User: The target is Peptidase S14: MTTIVYDAKIRRMASDSRAFSGSSHPIGAKRKIHRIEAGKYKGSLLGVSSTVPGMNEFVTQWVTGGMSKEAFGTNEPDFEALLVKVDGSRFFFNNSIYPSGPIEADFIAIGSGCAYALGAFRAGADMLGAVNVAIECDPFSEPPIVTLQLDTSDANQPSKIGRVVRLFRKYRGTATQ

The starting minibinder is: HDKEYEVEELLPSMGNAYVTIEDEDGDIWQFVYSLRTGEVVRAYHNNPDAEISDAVRAVGREAYEAWLAANQ

A model of the two together, with the target as the first chain:
Amino acid sequence: MTTIVYDAKIRRMASDSRAFSGSSHPIGAKRKIHRIEAGKYKGSLLGVSSTVPGMNEFVTQWVTGGMSKEAFGTNEPDFEALLVKVDGSRFFFNNSIYPSGPIEADFIAIGSGCAYALGAFRAGADMLGAVNVAIECDPFSEPPIVTLQLDTSDANQPSKIGRVVRLFRKYRGTATQ
Amino acid sequence: HDKEYEVEELLPSMGNAYVTIEDEDGDIWQFVYSLRTGEVVRAYHNNPDAEISDAVRAVGREAYEAWLAANQ
């Protein structure tokens, strides 16, 4: 269960997190949004919502490999996904390997919290505010909120009023002194 | 020992600043600072068994203050 959104005006995808660790402990974050790192769709953003264990990773690999029917095989397409290509065009997968799109809406939400996020955005919230409302209302959506920017050229855009700042600083924190 | 932290991003939203931190083990913390008071108003962790240490809180504070200085 999931809240995944895309805000086309700021070209940024955001999602909730499930409570799993990235360490060997069974509890940790589950990343639901990814940048496609290779292949035909390199640079695209992909958000995946599924209740099937391993489906998020499988779909991400499938998109990286070019989304061929043969590579998906005979698996049941038990997922929703939002694909945003580098040109900004947006596509929705609804329990199918064949997407709907391109979608014209400037704000898109998928997953169990999608209605809460859409309502909050329409009522005046920004993207993070919309996801936060979904986390508060949807028992299947959990903090923290993770985001991905569609392209790095947005770092040079005059987006000062949008108040979206991407910081790529690495910090070394010292365990207490 | 030194633990390496990476500030993934800091985003202003609805009067707050959301600071997202990932450590070398892949754990994620998020601190929400009130832009009005400068105080942390929420702290999250992706692993409910993990405690939010003074060390990671200090990283969050440093990132927030650096962002404020840069966005004067």

Reply: All structures and binding effects here are computed estimates, untested by experiment.

User: The first variant edits binder leucine 10 to valine, in a loop where leucine grazes target Val165. Is binding up, down or flat?

Reply: Up, by prediction, so this becomes the baseline. Valine makes no lasting contact, the binder shifts, and its Asp2 loses a salt bridge to target Arg172. The contacts don't explain the gain.

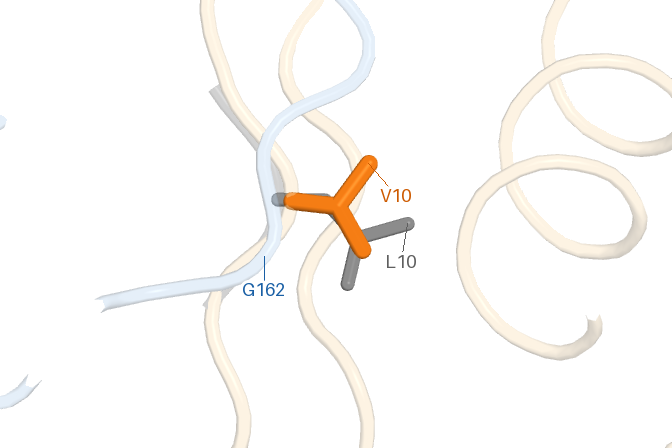
Leucine 10 to valine near target Gly162, with the old side chain gray, the new orange and the target blue. Dashes in these pictures mark polar contacts in a single prediction; the description keeps to bonds found in a majority of the models.

User: How would binding shift with arginine 42 to lysine and valine 59 to arginine? The strand arginine brushes target Asn132; the helix valine has no steady partner.

Reply: It is predicted not to shift, and the baseline stays. Neither new side chain engages the target.

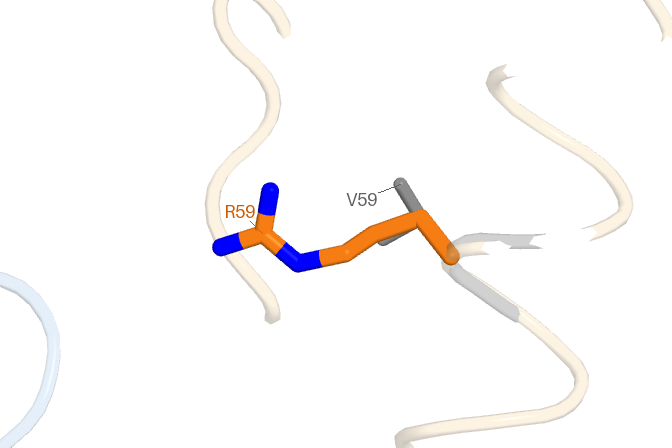
Valine 59 to arginine, with no target residue close enough to show.

User: Binder Tyr44, on a strand, rests against target Pro143. True or false: tyrosine 44 to serine weakens binding.

Reply: False; predicted binding improves, and the baseline adopts serine. It still touches Pro143, while binder Arg42 now reaches that proline and hydrogen-bonds to target Asn132. Removing the bulky ring may let this strand settle closer.

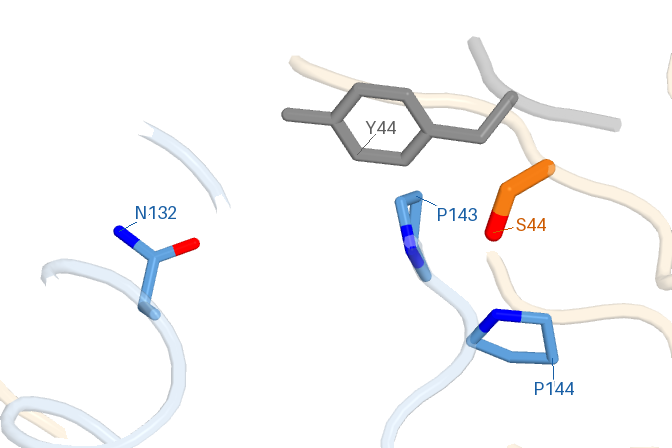
Tyrosine 44 to serine, with target Asn132, Pro143 and Pro144.

User: Does histidine 1 to serine with alanine 63 to leucine improve or worsen binding? The terminal histidine has a backbone hydrogen bond to target Tyr171; the helix alanine lacks steady contacts.

Reply: Neither; it looks neutral in the model, so both are dropped. Serine only skims target Arg169, and leucine finds no partner.

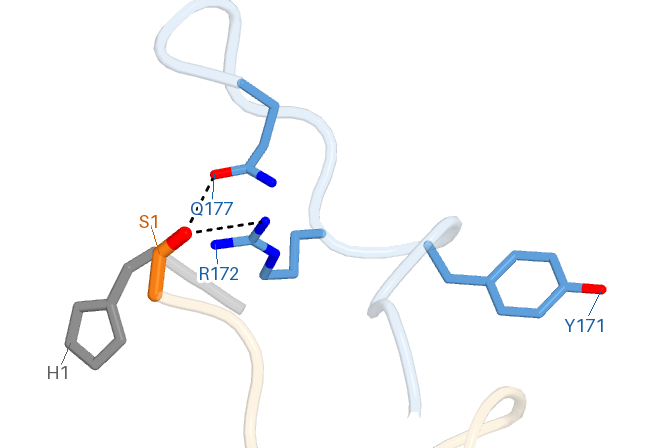
Histidine 1 to serine, with target Tyr171, Arg172 and Gln177.

User: Up, down or flat for arginine 42 to leucine with alanine 63 to valine? Only the arginine contacts the target, at Asn132 and Pro143.

Reply: Predicted binding goes down. Leucine loses both contacts, though valine meets target Tyr171. Losing arginine's reach and hydrogen bond is a plausible cause, but the edits aren't separated.

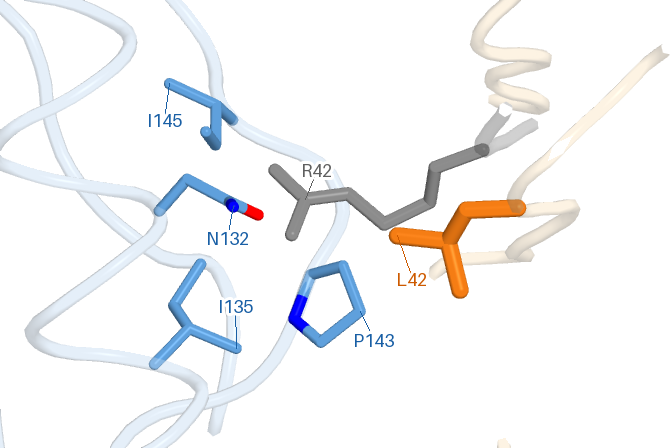
Arginine 42 to leucine, with target Asn132, Ile135, Pro143 and Ile145.

User: Binder loop residue Asp2 lies along target Phe168, Arg169 and Lys170, hydrogen-bonding to the backbone there. What would aspartate 2 to methionine do?

Reply: Binding is expected to hold level, leaving the baseline unchanged. Methionine trades those contacts for a faint touch on target Thr176, suggesting they contribute little.

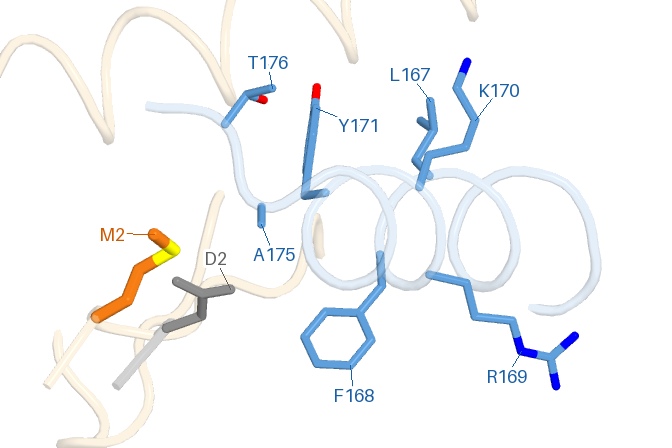
Aspartate 2 to methionine, with target Leu167 through Tyr171 and Thr176.

User: Binder Tyr5, on the first strand, lightly touches target Val165, Arg166 and Leu167. True or false: tyrosine 5 to arginine binds less well.

Reply: False; modelled binding is similar, and the edit isn't kept. Arginine grazes target Arg169 and Gly173. New salt bridges elsewhere, to target Lys30 and Lys170, may offset lost packing.

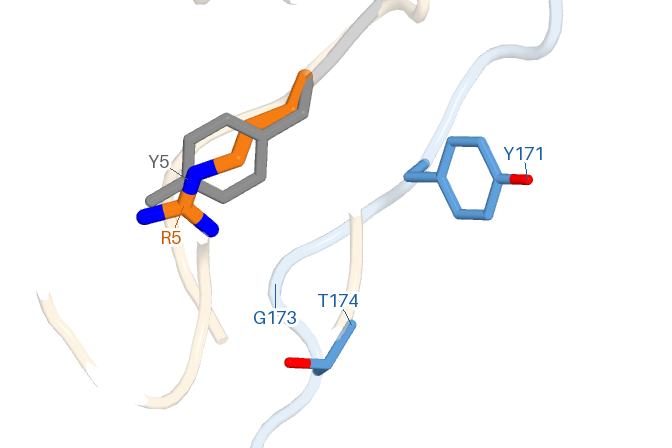
Tyrosine 5 to arginine, with target Tyr171, Gly173 and Thr174.

User: Does serine 44 to asparagine, against target Pro143, improve or worsen binding?

Reply: It worsens predicted binding. Asparagine still touches Pro143, but binder Arg42 no longer does. Since serine also beats tyrosine, this spot probably suits a small side chain.

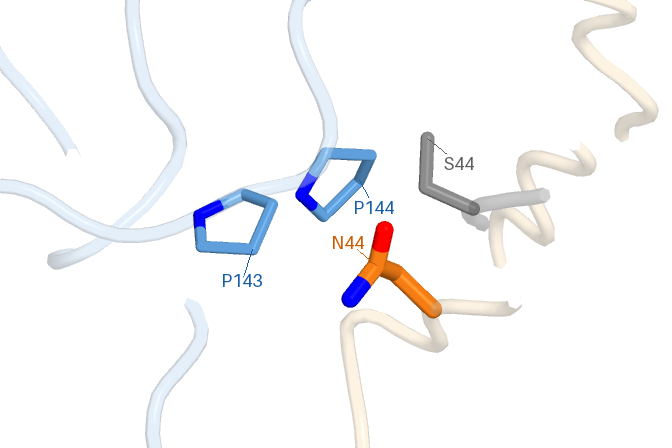
Serine 44 to asparagine, with target Pro143 and Pro144.

User: Binder strand residue Ser13 touches target Leu128 and hydrogen-bonds to target Asp126 and the Gly129 backbone. Up, down or flat for serine 13 to leucine?

Reply: Far down, by prediction, with no reliable placement of the binder. Leucine lacks the hydroxyl for those bonds and probably crowds a tight polar site.

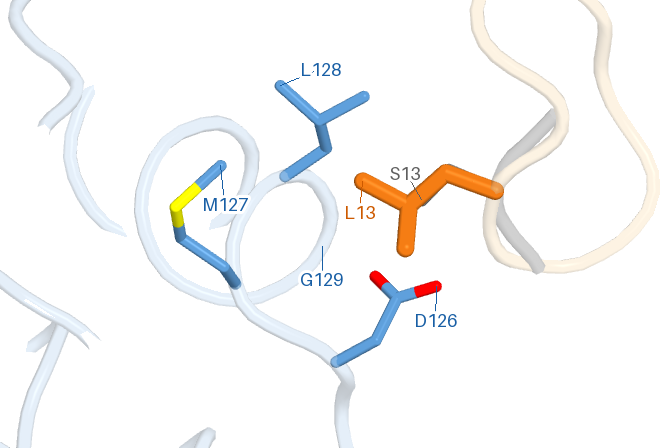
Serine 13 to leucine, overlaid on the baseline pose beside target Asp126 through Gly129.

User: How would binding shift with valine 10 to arginine and histidine 45 to tyrosine? The valine has no steady partner; the strand histidine brushes target Pro143 and Pro144.

Reply: It is predicted to weaken sharply. Arginine reaches target Leu128, Thr147 and the Ile145 backbone, while tyrosine skims Pro144. However, binder Glu8 and Glu9 lose their salt bridges to target Arg31 and Arg12. The added positive charge may disrupt this acidic loop, though tyrosine could share the blame.

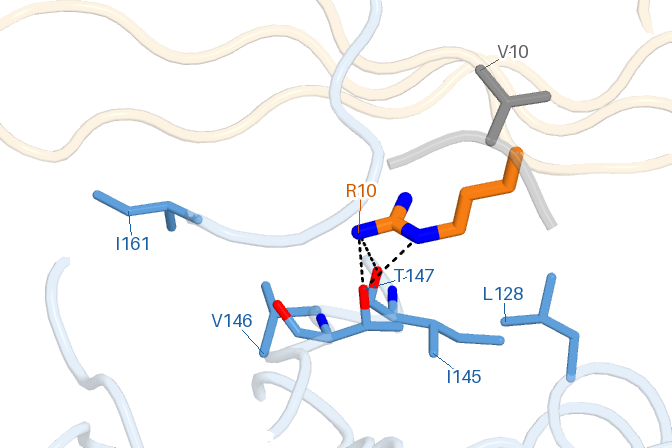
Valine 10 to arginine, with target Leu128, Ile145 and Thr147.

User: Binder loop residue Asn46 sits against target Gly28 and Ala29. True or false: asparagine 46 to alanine weakens binding.

Reply: False; computed binding is about equal, so the baseline stands. Alanine still meets Ala29, suggesting the amide is dispensable.

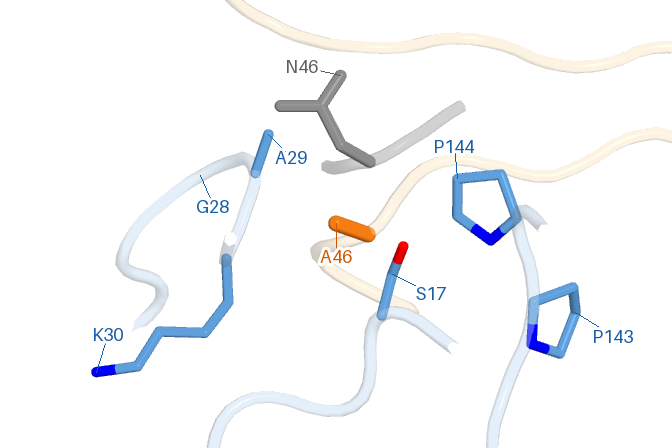
Asparagine 46 to alanine, with target Gly28, Ala29 and Pro144.

User: Does aspartate 2 to alanine with valine 10 to asparagine help or hurt? Only the aspartate holds the target, along Phe168 to Lys170.

Reply: It hurts predicted binding. Alanine touches target Arg172, and asparagine has no lasting contact. Since position 2 tolerates methionine, asparagine may suit its loop poorly, but that isn't isolated.

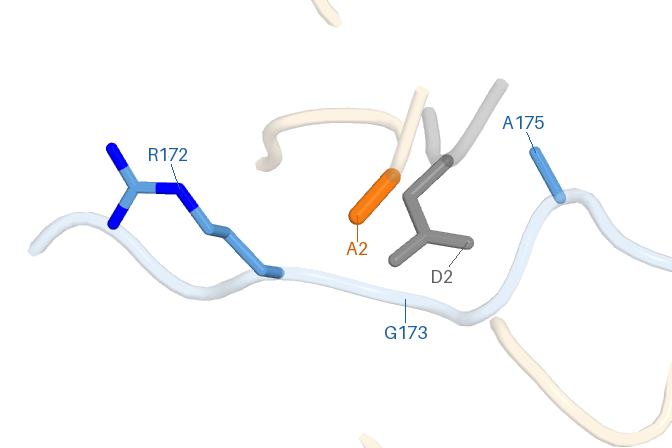
Aspartate 2 to alanine, with target Arg172, Gly173 and Ala175.

User: Up, down or flat for histidine 1 to glutamate with tyrosine 18 to alanine? The histidine has its backbone bond to target Tyr171; the strand tyrosine leans on target Leu128.

Reply: Steeply down in the model. Glutamate grazes target Gly173 and Thr174, and alanine loses Leu128. Uncovering that hydrophobic side chain is the likelier cause, though both edits may matter.

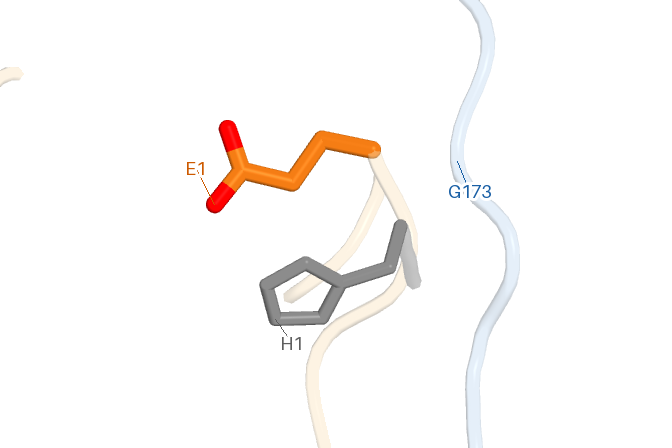
Histidine 1 to glutamate, with target Gly173.

User: How would binding respond to glutamate 8 to arginine and glutamine 30 to methionine? The loop glutamate pairs with target Arg31; the strand glutamine touches target Pro144 and hydrogen-bonds to the Ile145 backbone.

Reply: It is expected to weaken greatly. Arginine has no partner and may be repelled by Arg31. Methionine lies against Pro144 and Ile145 but cannot replace the hydrogen bond. Either edit could be responsible.

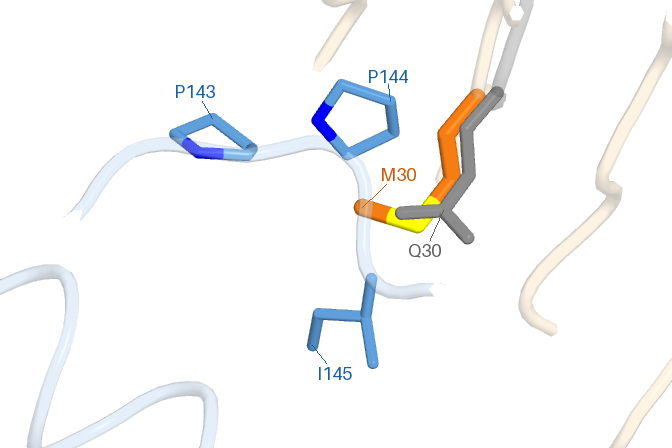
Glutamine 30 to methionine, with target Pro143, Pro144 and Ile145.

User: True or false: aspartate 2 to glutamine with glutamate 8 to aspartate weakens binding. The old residues contact the target at Phe168 to Lys170 and at Arg31, respectively.

Reply: False; predicted binding improves, and both join the baseline. Glutamine rests on target Thr174, while the shorter aspartate gives up the salt bridge and brushes target Phe168. These contacts don't account for the gain, and neither edit can take sole credit.

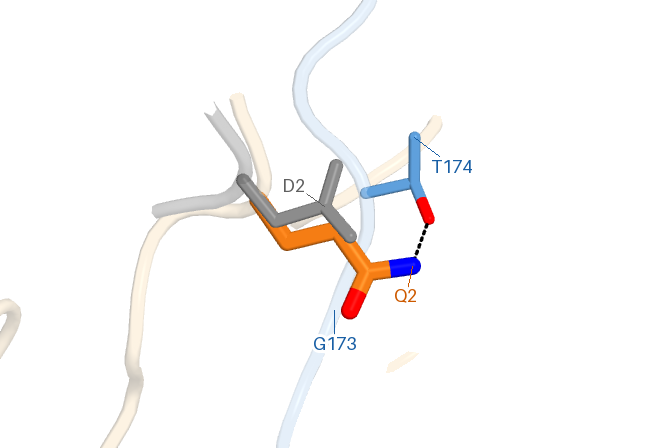
Aspartate 2 to glutamine, with target Gly173 and Thr174.

User: Binder helix residue Ala66 just reaches target Arg169 and Tyr171. Does alanine 66 to glutamate improve or worsen binding?

Reply: Neither, by prediction, so alanine stays. Glutamate forms a salt bridge with Arg169, whose benefit may be cancelled by the cost of shedding water.

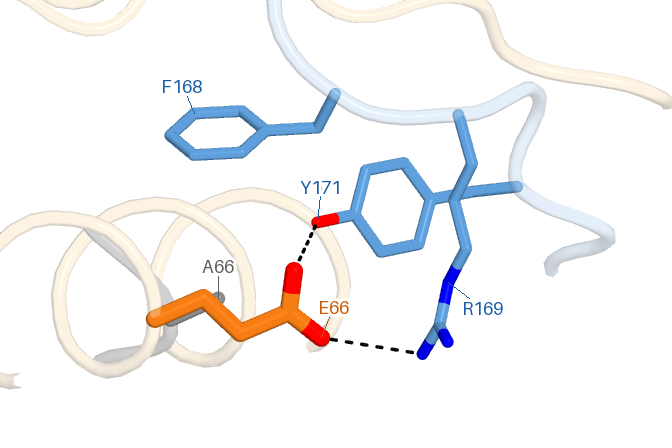
Alanine 66 to glutamate, with target Phe168, Arg169 and Tyr171.

User: Up, down or flat for glutamine 30 to histidine with glutamate 62 to proline? The glutamine contacts target Pro144 and Ile145, bonding to the latter's backbone; the helix glutamate touches target Tyr171.

Reply: Far down in the prediction, which yields no trustworthy pose. Histidine may miss glutamine's hydrogen bond, and proline may kink the helix; their effects can't be separated.

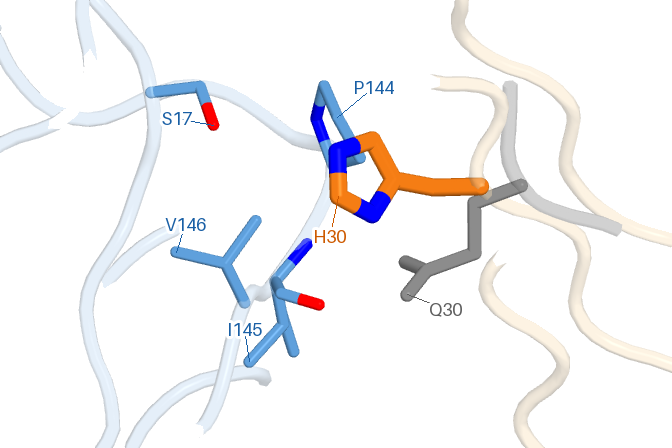
Glutamine 30 to histidine, overlaid on the baseline pose beside target Pro144, Ile145 and Val146.

User: Which variant ranks best overall?

Reply: The one combining leucine 10 to valine, tyrosine 44 to serine, aspartate 2 to glutamine and glutamate 8 to aspartate: HQKEYEVDEVLPSMGNAYVTIEDEDGDIWQFVYSLRTGEVVRASHNNPDAEISDAVRAVGREAYEAWLAANQ

It is predicted to bind far better than the start, with a confidently modelled interface.

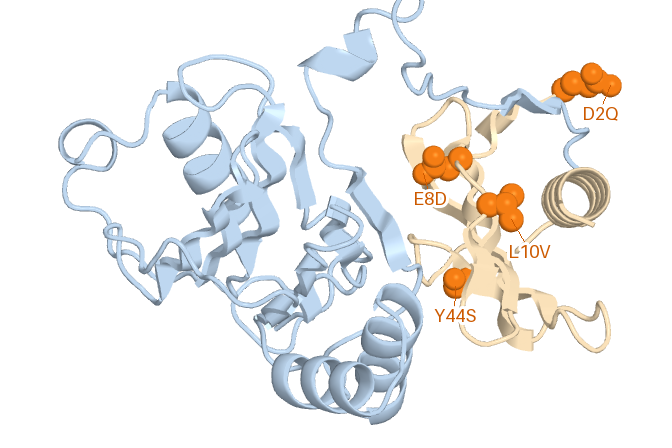
The final complex, with the target pale blue, the binder pale orange and changed side chains as orange spheres.

User: What does this target want from a binder?

Reply: The predictions most clearly favor a small hydrogen-bonding residue at binder position 13, beside target Asp126 and Gly129, and a small one at 44, against target Pro143. Valine is preferred to leucine at 10.

Paired edits suggest keeping binder Tyr18's ring on target Leu128, Gln30's amide on the target Ile145 backbone, and Arg42's long polar side chain at target Asn132. In the final model, binder Glu9 also pairs with target Arg12, and binder Lys3, Tyr5 and Val7 bond backbone to backbone with target Gly173, Tyr171 and Arg169.

The predictions argue against bulk at 13 or 44 and, less certainly, arginine at 8 or 10 and proline in the helix. An extra contact or salt bridge alone does not ensure better predicted binding.